# Side-chain swaps in a minibinder for an iron-sulfur cluster biosynthesis family protein

The target is an iron-sulfur cluster biosynthesis family protein from an unclassified Lactococcus.

Target sequence: MRRKNMSITFDEKVSKKIMEMKSDIPTEIVLDIDHTLYDGKELIRQDCCGVTRYRIVLTNKNAIPPVFDTKIESNIGDVFFQKWALMYLDPQIKIRQNGTLIEIAGNGELIAPNIELVDFRK

Starting binder: QSAFLRAALRFVRRLLNLFRGDDDARLFLEHTYDFFRRQLRAGAFDREAVRIIRRLIRFFQREAADQ

The predicted pose of the binder on its target:
């Protein structure tokens, strides 16, 4: 079985927000699941956070552990992800702003209703 | 709600035995098992758990067809 190409489309508002946060500093985009990515300061929560299982993290390339072993193409650059978790997604997903919330939408379903956008480079 | 989560945990356990030789499937199932355990511990059964149960069923159907 051959895996199909995956893609993420960030809508205009989320794209603009991410690009403004990146500025001139070299930045990688990570779609984190279950708070696997750790910046050395954050207290890791492993209790129930079902609504916020996913988050978008801006970080340095050398701060991305090897468990983020795949990249997903997007309109604003590659997004690091974990290969095992691709089964939770659709081949095309949209990350979009809905009111004040950022959500992940798949093929005919909402994958995540409210995700964080976090900058770990600080 | 706990009855559904316990049934889901048993189902994932069975799938882990069926797919023990497939590393990608094993990782997906192990993380899914852990997620259902966290839901059960928290007394939660929300839209995310339902969505993952549907994905789990689709996973089983796809992997069985590929056998």
């Amino acid at each position: 079985m051959r895996r199909k190409n995956m893609s993420i489309t960030f809508d205009e508002k989320v794209s603009k927000k991410i690009m403004e946060m990146k500025s001139d500093i070299p930045t990688e985009i990570v779609l984190d699941i279950d708070h696997t990515l750790y910046d050395g300061k954050e207290l890791i929560r492993q209790d129930c956070c079902g609504v916020t299982r996913y988050r978008i993290v801006l970080t340095n390339k050398n701060a991305i552990p090897p468990v983020f072993d795949t990249k997903i193409e997007s309109n604003i650059g590659d997004v690091f992800f974990q290969k095992w978790a691709l089964m939770y997604l659709d081949p095309q997903i949209k990350i979009r702003q809905n009111g004040t919330l950022i959500e992940i939408a798949g093929n005919g379903e909402l994958i995540a209703p409210n995700i964080e956008l976090v900058d770990f480079r600080k | 709600q706990s009855a559904f989560l316990r049934a889901a945990l048993r189902f994932v356990r069975r799938l882990l035995n069926l797919f023990r030789g497939d590393d990608d499937a094993r990782l997906f199932l192990e993380h899914t098992y852990d997620f259902f355990r966290r839901q059960l511990r928290a007394g939660a059964f929300d839209r995310e758990a339902v969505r993952i149960i549907r994905r789990l069923i689709r996973f089983f159907q796809r992997e069985a067809a590929d056998q």

All structures and binding changes here are computed predictions, not laboratory measurements.

## R62I

Does the binder attach better after R62I, in its third helix?

Prediction: Yes, it attaches better. The arginine only grazes the target's M87, and isoleucine makes no lasting contact, so this site alone does not explain the gain. Elsewhere, the binder's R47 reaches the target's I111 and P113, and its E48 pairs with the target's R53, while R51 and R54 give up polar contacts. This candidate becomes the working design.

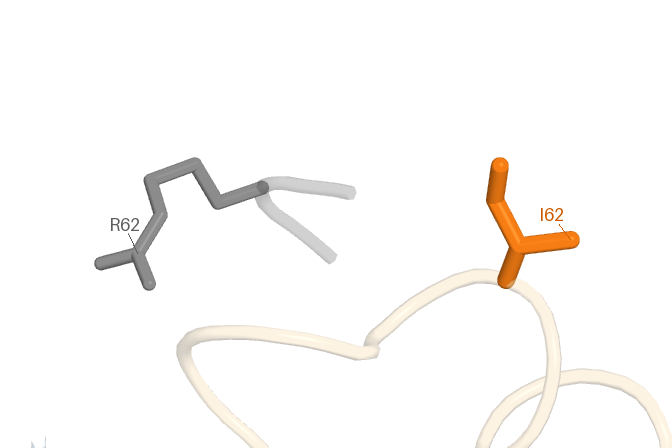
R62I, with the old binder overlaid on the new pose and no target residue near enough to draw; close-ups show old side chains gray, new ones orange and target residues blue. Only one of the repeated predictions is pictured each time, with dashes for its possible hydrogen bonds; the description keeps to bonds found in a majority of the models.

## L27R, F35K and Q39K

True or false: L27R, F35K and Q39K, all in the second helix, impair recognition of the target?

Prediction: False; recognition improves, and all three swaps are kept. The pose shifts. Where F35 lay against the target's R53, K35 forms a salt bridge with the target's D34, hydrogen-bonds to its Q46 and T52, and packs against its G50 and Y88. K39 reaches the target's G50 backbone, whereas Q39 had no stable partner. R27, like the leucine, rests on the target's W84. Lysine's long, charged side chain plausibly suits these polar loops, though no single swap can take the credit.

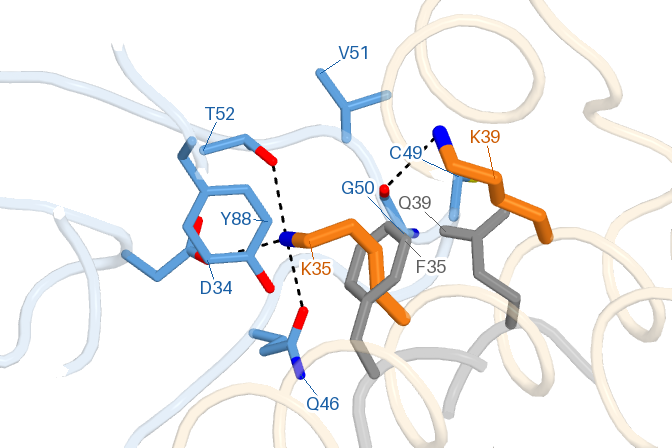
F35K and Q39K with target residues including D34, Q46, G50, T52 and Y88.

## H31F and K35N

If we introduce H31F and K35N in the second helix, should the binder improve?

Prediction: No, expect a decline. Phenylalanine still packs against the target's W84 and Y88 but cannot reproduce histidine's hydrogen bond to the target's D34. The shorter, neutral N35 keeps only the bond to the target's T52. Losing polar links to the target's D34 and Q46 from both positions may be the cost, and neither swap is kept.

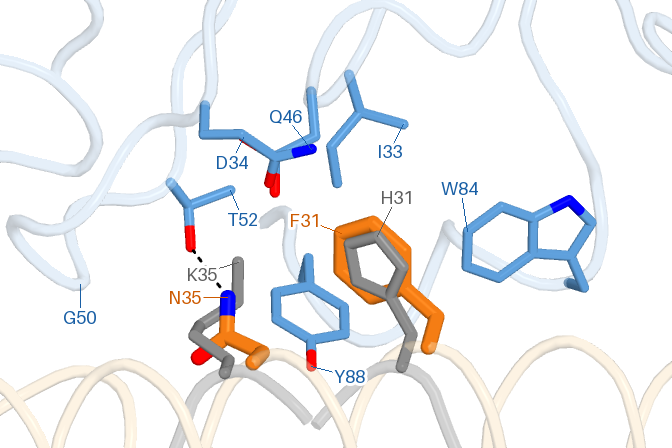
H31F and K35N near the target's D34, Q46, T52, W84 and Y88.

## H31Q, R51M and L56I

Would H31Q, with R51M and L56I in the third helix, tighten or loosen the grip?

Prediction: Neither, likely. Q31 retains only the packing on the target's W84. M51 stays against the target's E109 but leaves its I111, and I56 draws back from its M87. New contacts from the binder's K35 and E48 to the target's T52 may compensate. The working design stands.

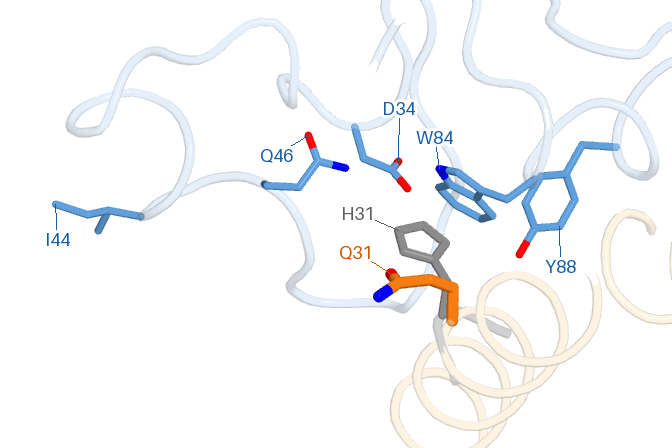
H31Q beside the target's D34, Q46, W84 and Y88.

## R55K and F59L

With R55K and F59L in the third helix, does the binder attach better?

Prediction: Yes, attachment is better, and both swaps carry forward. K55 keeps arginine's links to the target's L89 backbone and D90, drops the salt bridge to its E109, and adds packing on its M87. L59 stays on M87 but leaves the target's M1. The binder's R51 also gains a salt bridge with D90. Slimmer side chains may fit better around M87, but their separate contributions are unknown.

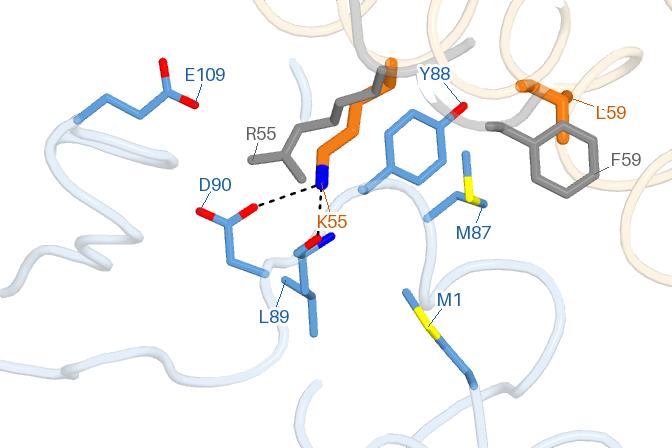
R55K and F59L with the target's M1, M87, L89, D90 and E109.

## R27V

R27V would impair recognition. Is that true?

Prediction: No, recognition stays steady. Valine packs against the target's W84 as arginine does, suggesting that this second-helix contact needs neither length nor charge. The working design keeps R27.

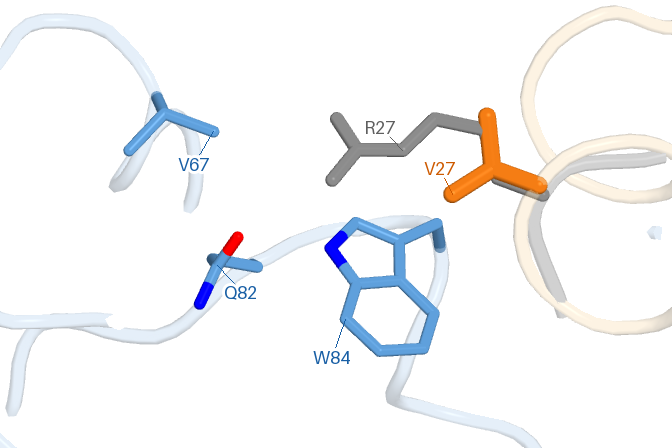
R27V near the target's V67, Q82 and W84.

## D34Q and E48T

Should we expect D34Q in the binder's second helix and E48T in its third to improve it?

Prediction: No, a decline is expected. The binder's D34 hydrogen-bonds to the target's Q46, and its E48 bonds to both the backbone and side chain of the target's T52. Neither replacement holds a steady contact, and the binder's H31 also loses Q46. Carboxylates are good hydrogen-bond acceptors, which may be what this loop needs. Both swaps are dropped.

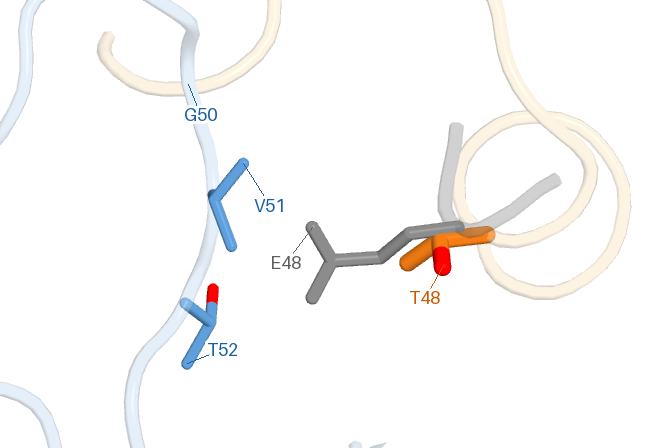
E48T beside the target's G50, V51 and T52.

## H31Y, A42E and R51V

Do H31Y, A42E and R51V tighten the grip or loosen it?

Prediction: They loosen it, and none is kept. Y31 still bonds to the target's D34 but loses its Q46. E42, in the second helix, touches the target's C49 just as alanine does. V51 merely packs on the target's E109, giving up arginine's salt bridges to the target's D90 and E109 and its bond to the Y88 backbone. Since the candidate with Q31 and M51 holds level, the larger ring at 31 or the short side chain at 51 may matter more than charge alone.

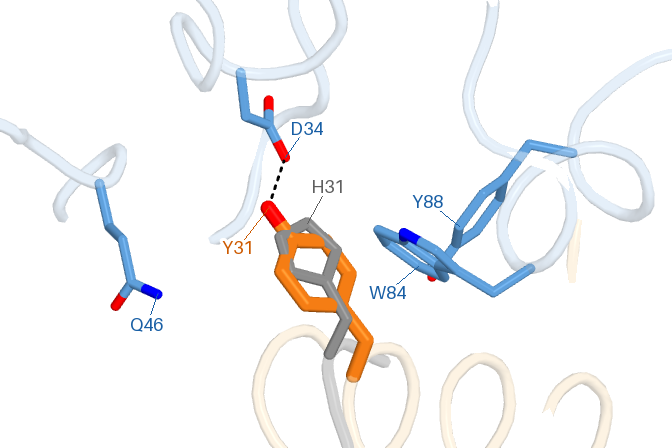
H31Y with the target's D34, Q46, W84 and Y88.

## R27N

Does R27N make the binder attach better?

Prediction: No, it attaches about as before. Even a small polar side chain rests on the target's W84, and the binder's H31 loses a hydrogen bond to the target's Q46 at no evident cost. R27 stays.

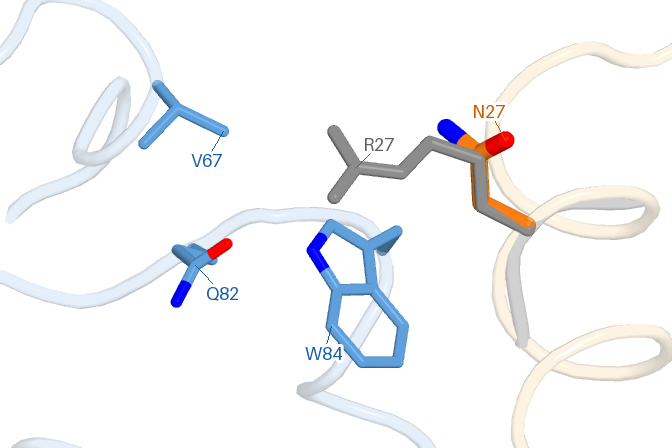
R27N near the target's V67, Q82 and W84.

## E48L

Is it true that E48L impairs recognition?

Prediction: True, recognition is impaired. Leucine cannot replace glutamate's hydrogen bonds to the target's T52 and packs on its I111 instead. The binder's H31 also loses contact with the target's Q46. As a lone swap, this ties the decline to position 48, probably through a weaker hold on the loop. E48 is retained.

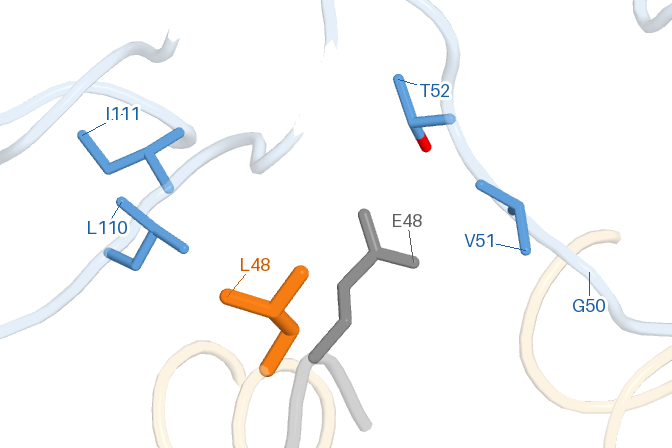
E48L with the target's G50, V51, T52, L110 and I111.

## R54V

If we make R54V in the third helix, should the binder improve?

Prediction: No, expect no meaningful change. The salt bridge to the target's E109 disappears, and valine finds no partner. The binder's R51 also pairs with E109, which may make R54 redundant. The working design is unchanged.

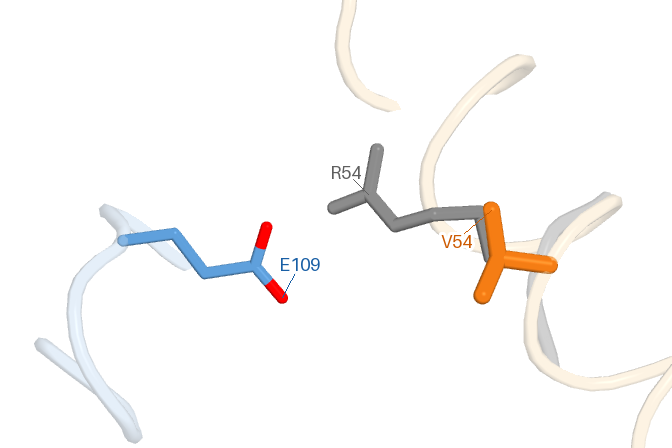
R54V beside the target's E109.

## E48D and K55Q

Would E48D and K55Q tighten or loosen the hold on the target?

Prediction: Probably neither. Aspartate preserves the hydrogen bonds to the target's T52 backbone and side chain and adds packing on its V51, suggesting that a shorter acid serves too. Q55 loses the salt bridge to the target's D90 but bonds to the backbone of its M87 and L89. Neither swap is adopted.

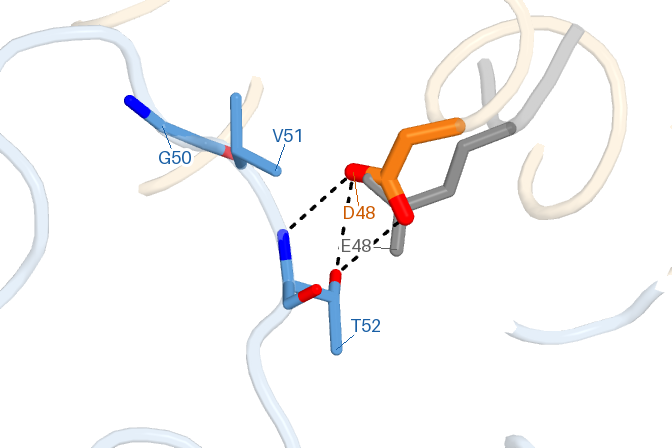
E48D beside the target's G50, V51 and T52.

## D24S and K55L

Is attachment better after D24S, in the second helix, and K55L?

Prediction: No, it is about the same. Serine removes a negative charge near the target's D69 and stays on its W84, but leaves its K83. L55 trades all of lysine's contacts for packing on the target's Y88. The effects may be small or may cancel, and the working design stands.

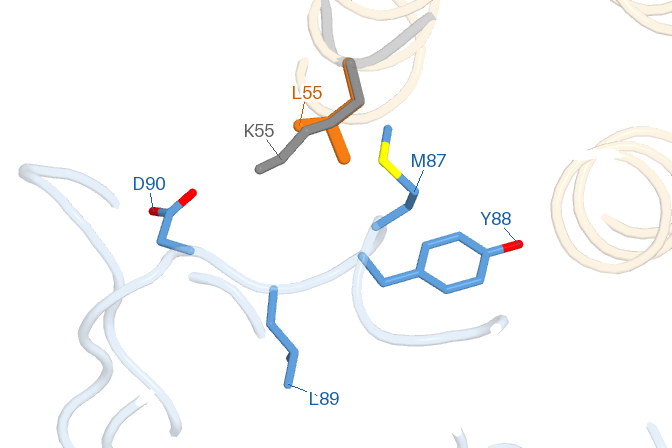
K55L with the target's M87, Y88, L89 and D90.

## I52F

True or false: I52F, in the third helix, impairs recognition?

Prediction: False; recognition holds steady. Both side chains pack on the target's Y88, so the ring appears to offer no net advantage. The binder's H31 loses the target's Q46 here too, which suggests that this link alone is not decisive. I52 stays.

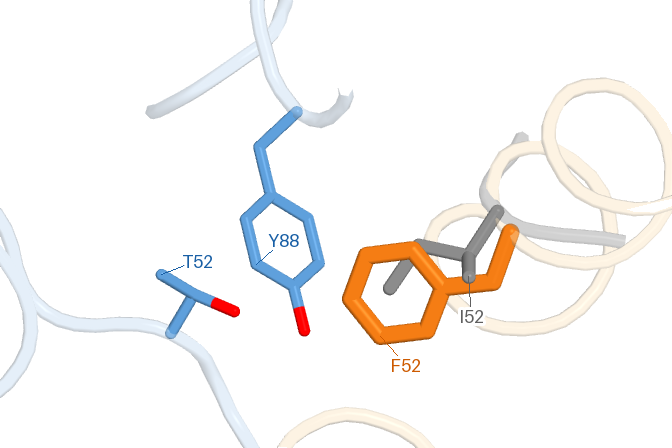
I52F near the target's T52 and Y88.

## K35M, R38H and E48K

Should we expect improvement from K35M, R38H and E48K?

Prediction: No, expect the binder to decline. M35 keeps the packing on the target's G50 and Y88 but loses lysine's salt bridge and hydrogen bonds. H38, in the second helix, touches the target's C49, whereas arginine bonded to its Q46 backbone. K48 still bonds to the target's T52 side chain, but its backbone partner becomes V51. The thinner polar network is a likely cause, with the blame unassigned. All three swaps are dropped.

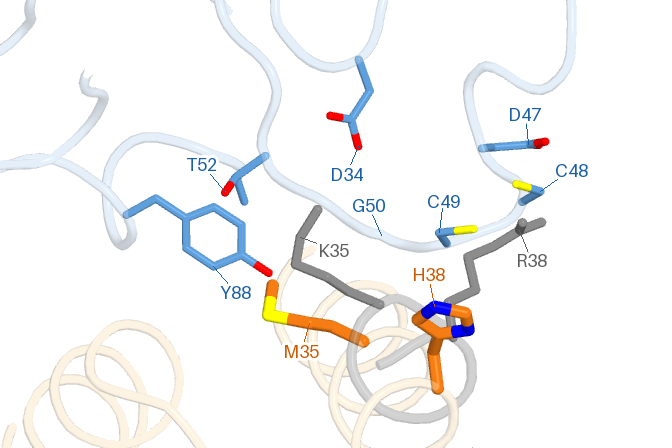
K35M and R38H with target residues including D34, C49, G50, T52 and Y88.

## R27I

Will R27I tighten or loosen the grip?

Prediction: Likely neither. Isoleucine lies against the target's W84, like every residue tried here, so a more hydrophobic side chain seems to add little. R27 remains.

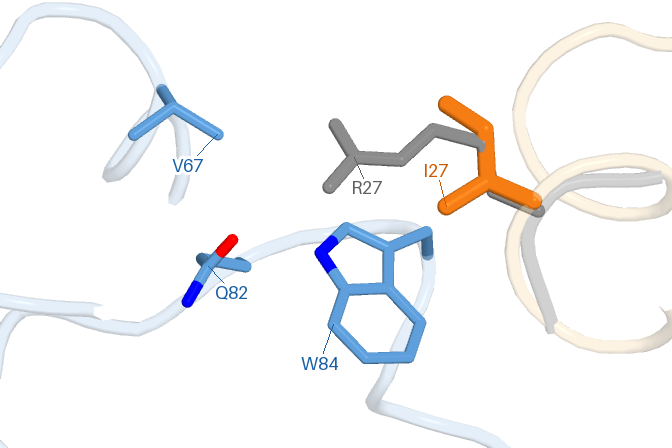
R27I near the target's V67, Q82 and W84.

## D34N, R38Y and K55P

Does the binder attach better with D34N, R38Y and K55P?

Prediction: No, it attaches less well. N34 loses the bond to the target's Q46, as does Y38, which only brushes the target's D47 and G50. P55 keeps only the packing on the target's M87. Because the candidates with Q55 and L55 hold level, any harm from proline more likely reflects a disturbed helix than the missing charge, although the losses at Q46 could also be responsible. None of these swaps is kept.

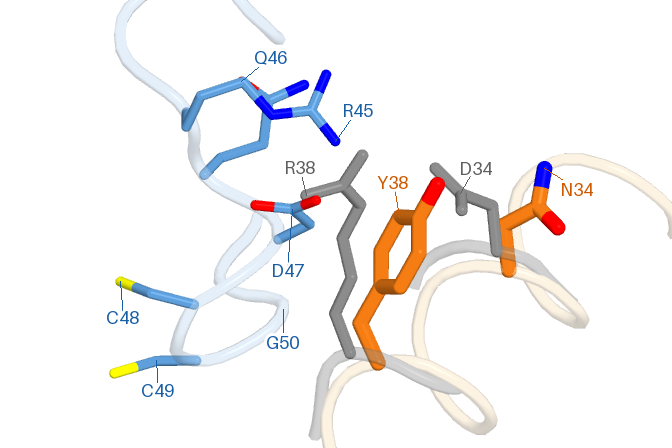
R38Y and D34N along the target's loop from R45 to G50.

## The resulting design

The best design overall carries L27R, F35K, Q39K, R55K, F59L and R62I. It is predicted to bind far better than the starting binder, and its interface is modelled with confidence.

Final binder: QSAFLRAALRFVRRLLNLFRGDDDARRFLEHTYDKFRRKLRAGAFDREAVRIIRKLIRLFQIEAADQ

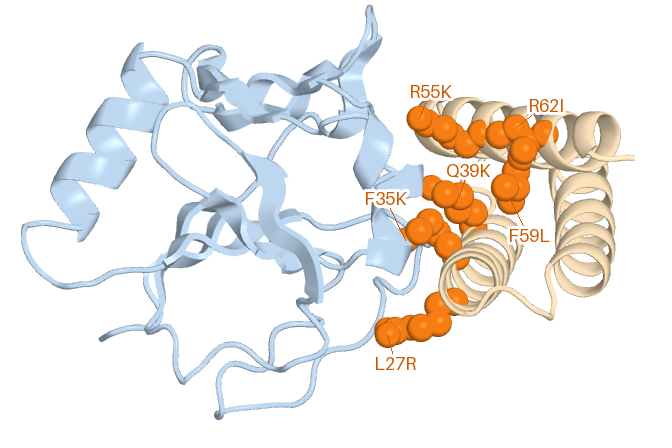
The whole final complex, with the target pale blue, the binder pale orange and side chains that differ from the start as orange spheres.

## What this target wants from a binder

The predictions favor covering the target's helical W84, M87 and Y88 with hydrophobic side chains, here the binder's F28, I52 and L59, while its T32 hydrogen-bonds to Y88.

The target's D34 and its Q46 to T52 loop appear to want polar partners. The best-supported need is an acid at binder position 48 to hold the target's T52. The favored design also has H31, D34, K35, R38 and K39 facing this region, though these are tested only in combined swaps.

Near the target's acidic D90 and E109, the predictions favor R51 with K55, but the binder's charges there appear individually replaceable. Binder positions 27 and 54 tolerate the swaps tried, and position 52 accepts a larger ring.

The clearest thing to avoid is leucine at binder position 48. Combined swaps also caution against threonine or lysine there, phenylalanine or tyrosine at 31, amides at 34, removing the charge at 35 or 38, valine at 51 and proline at 55.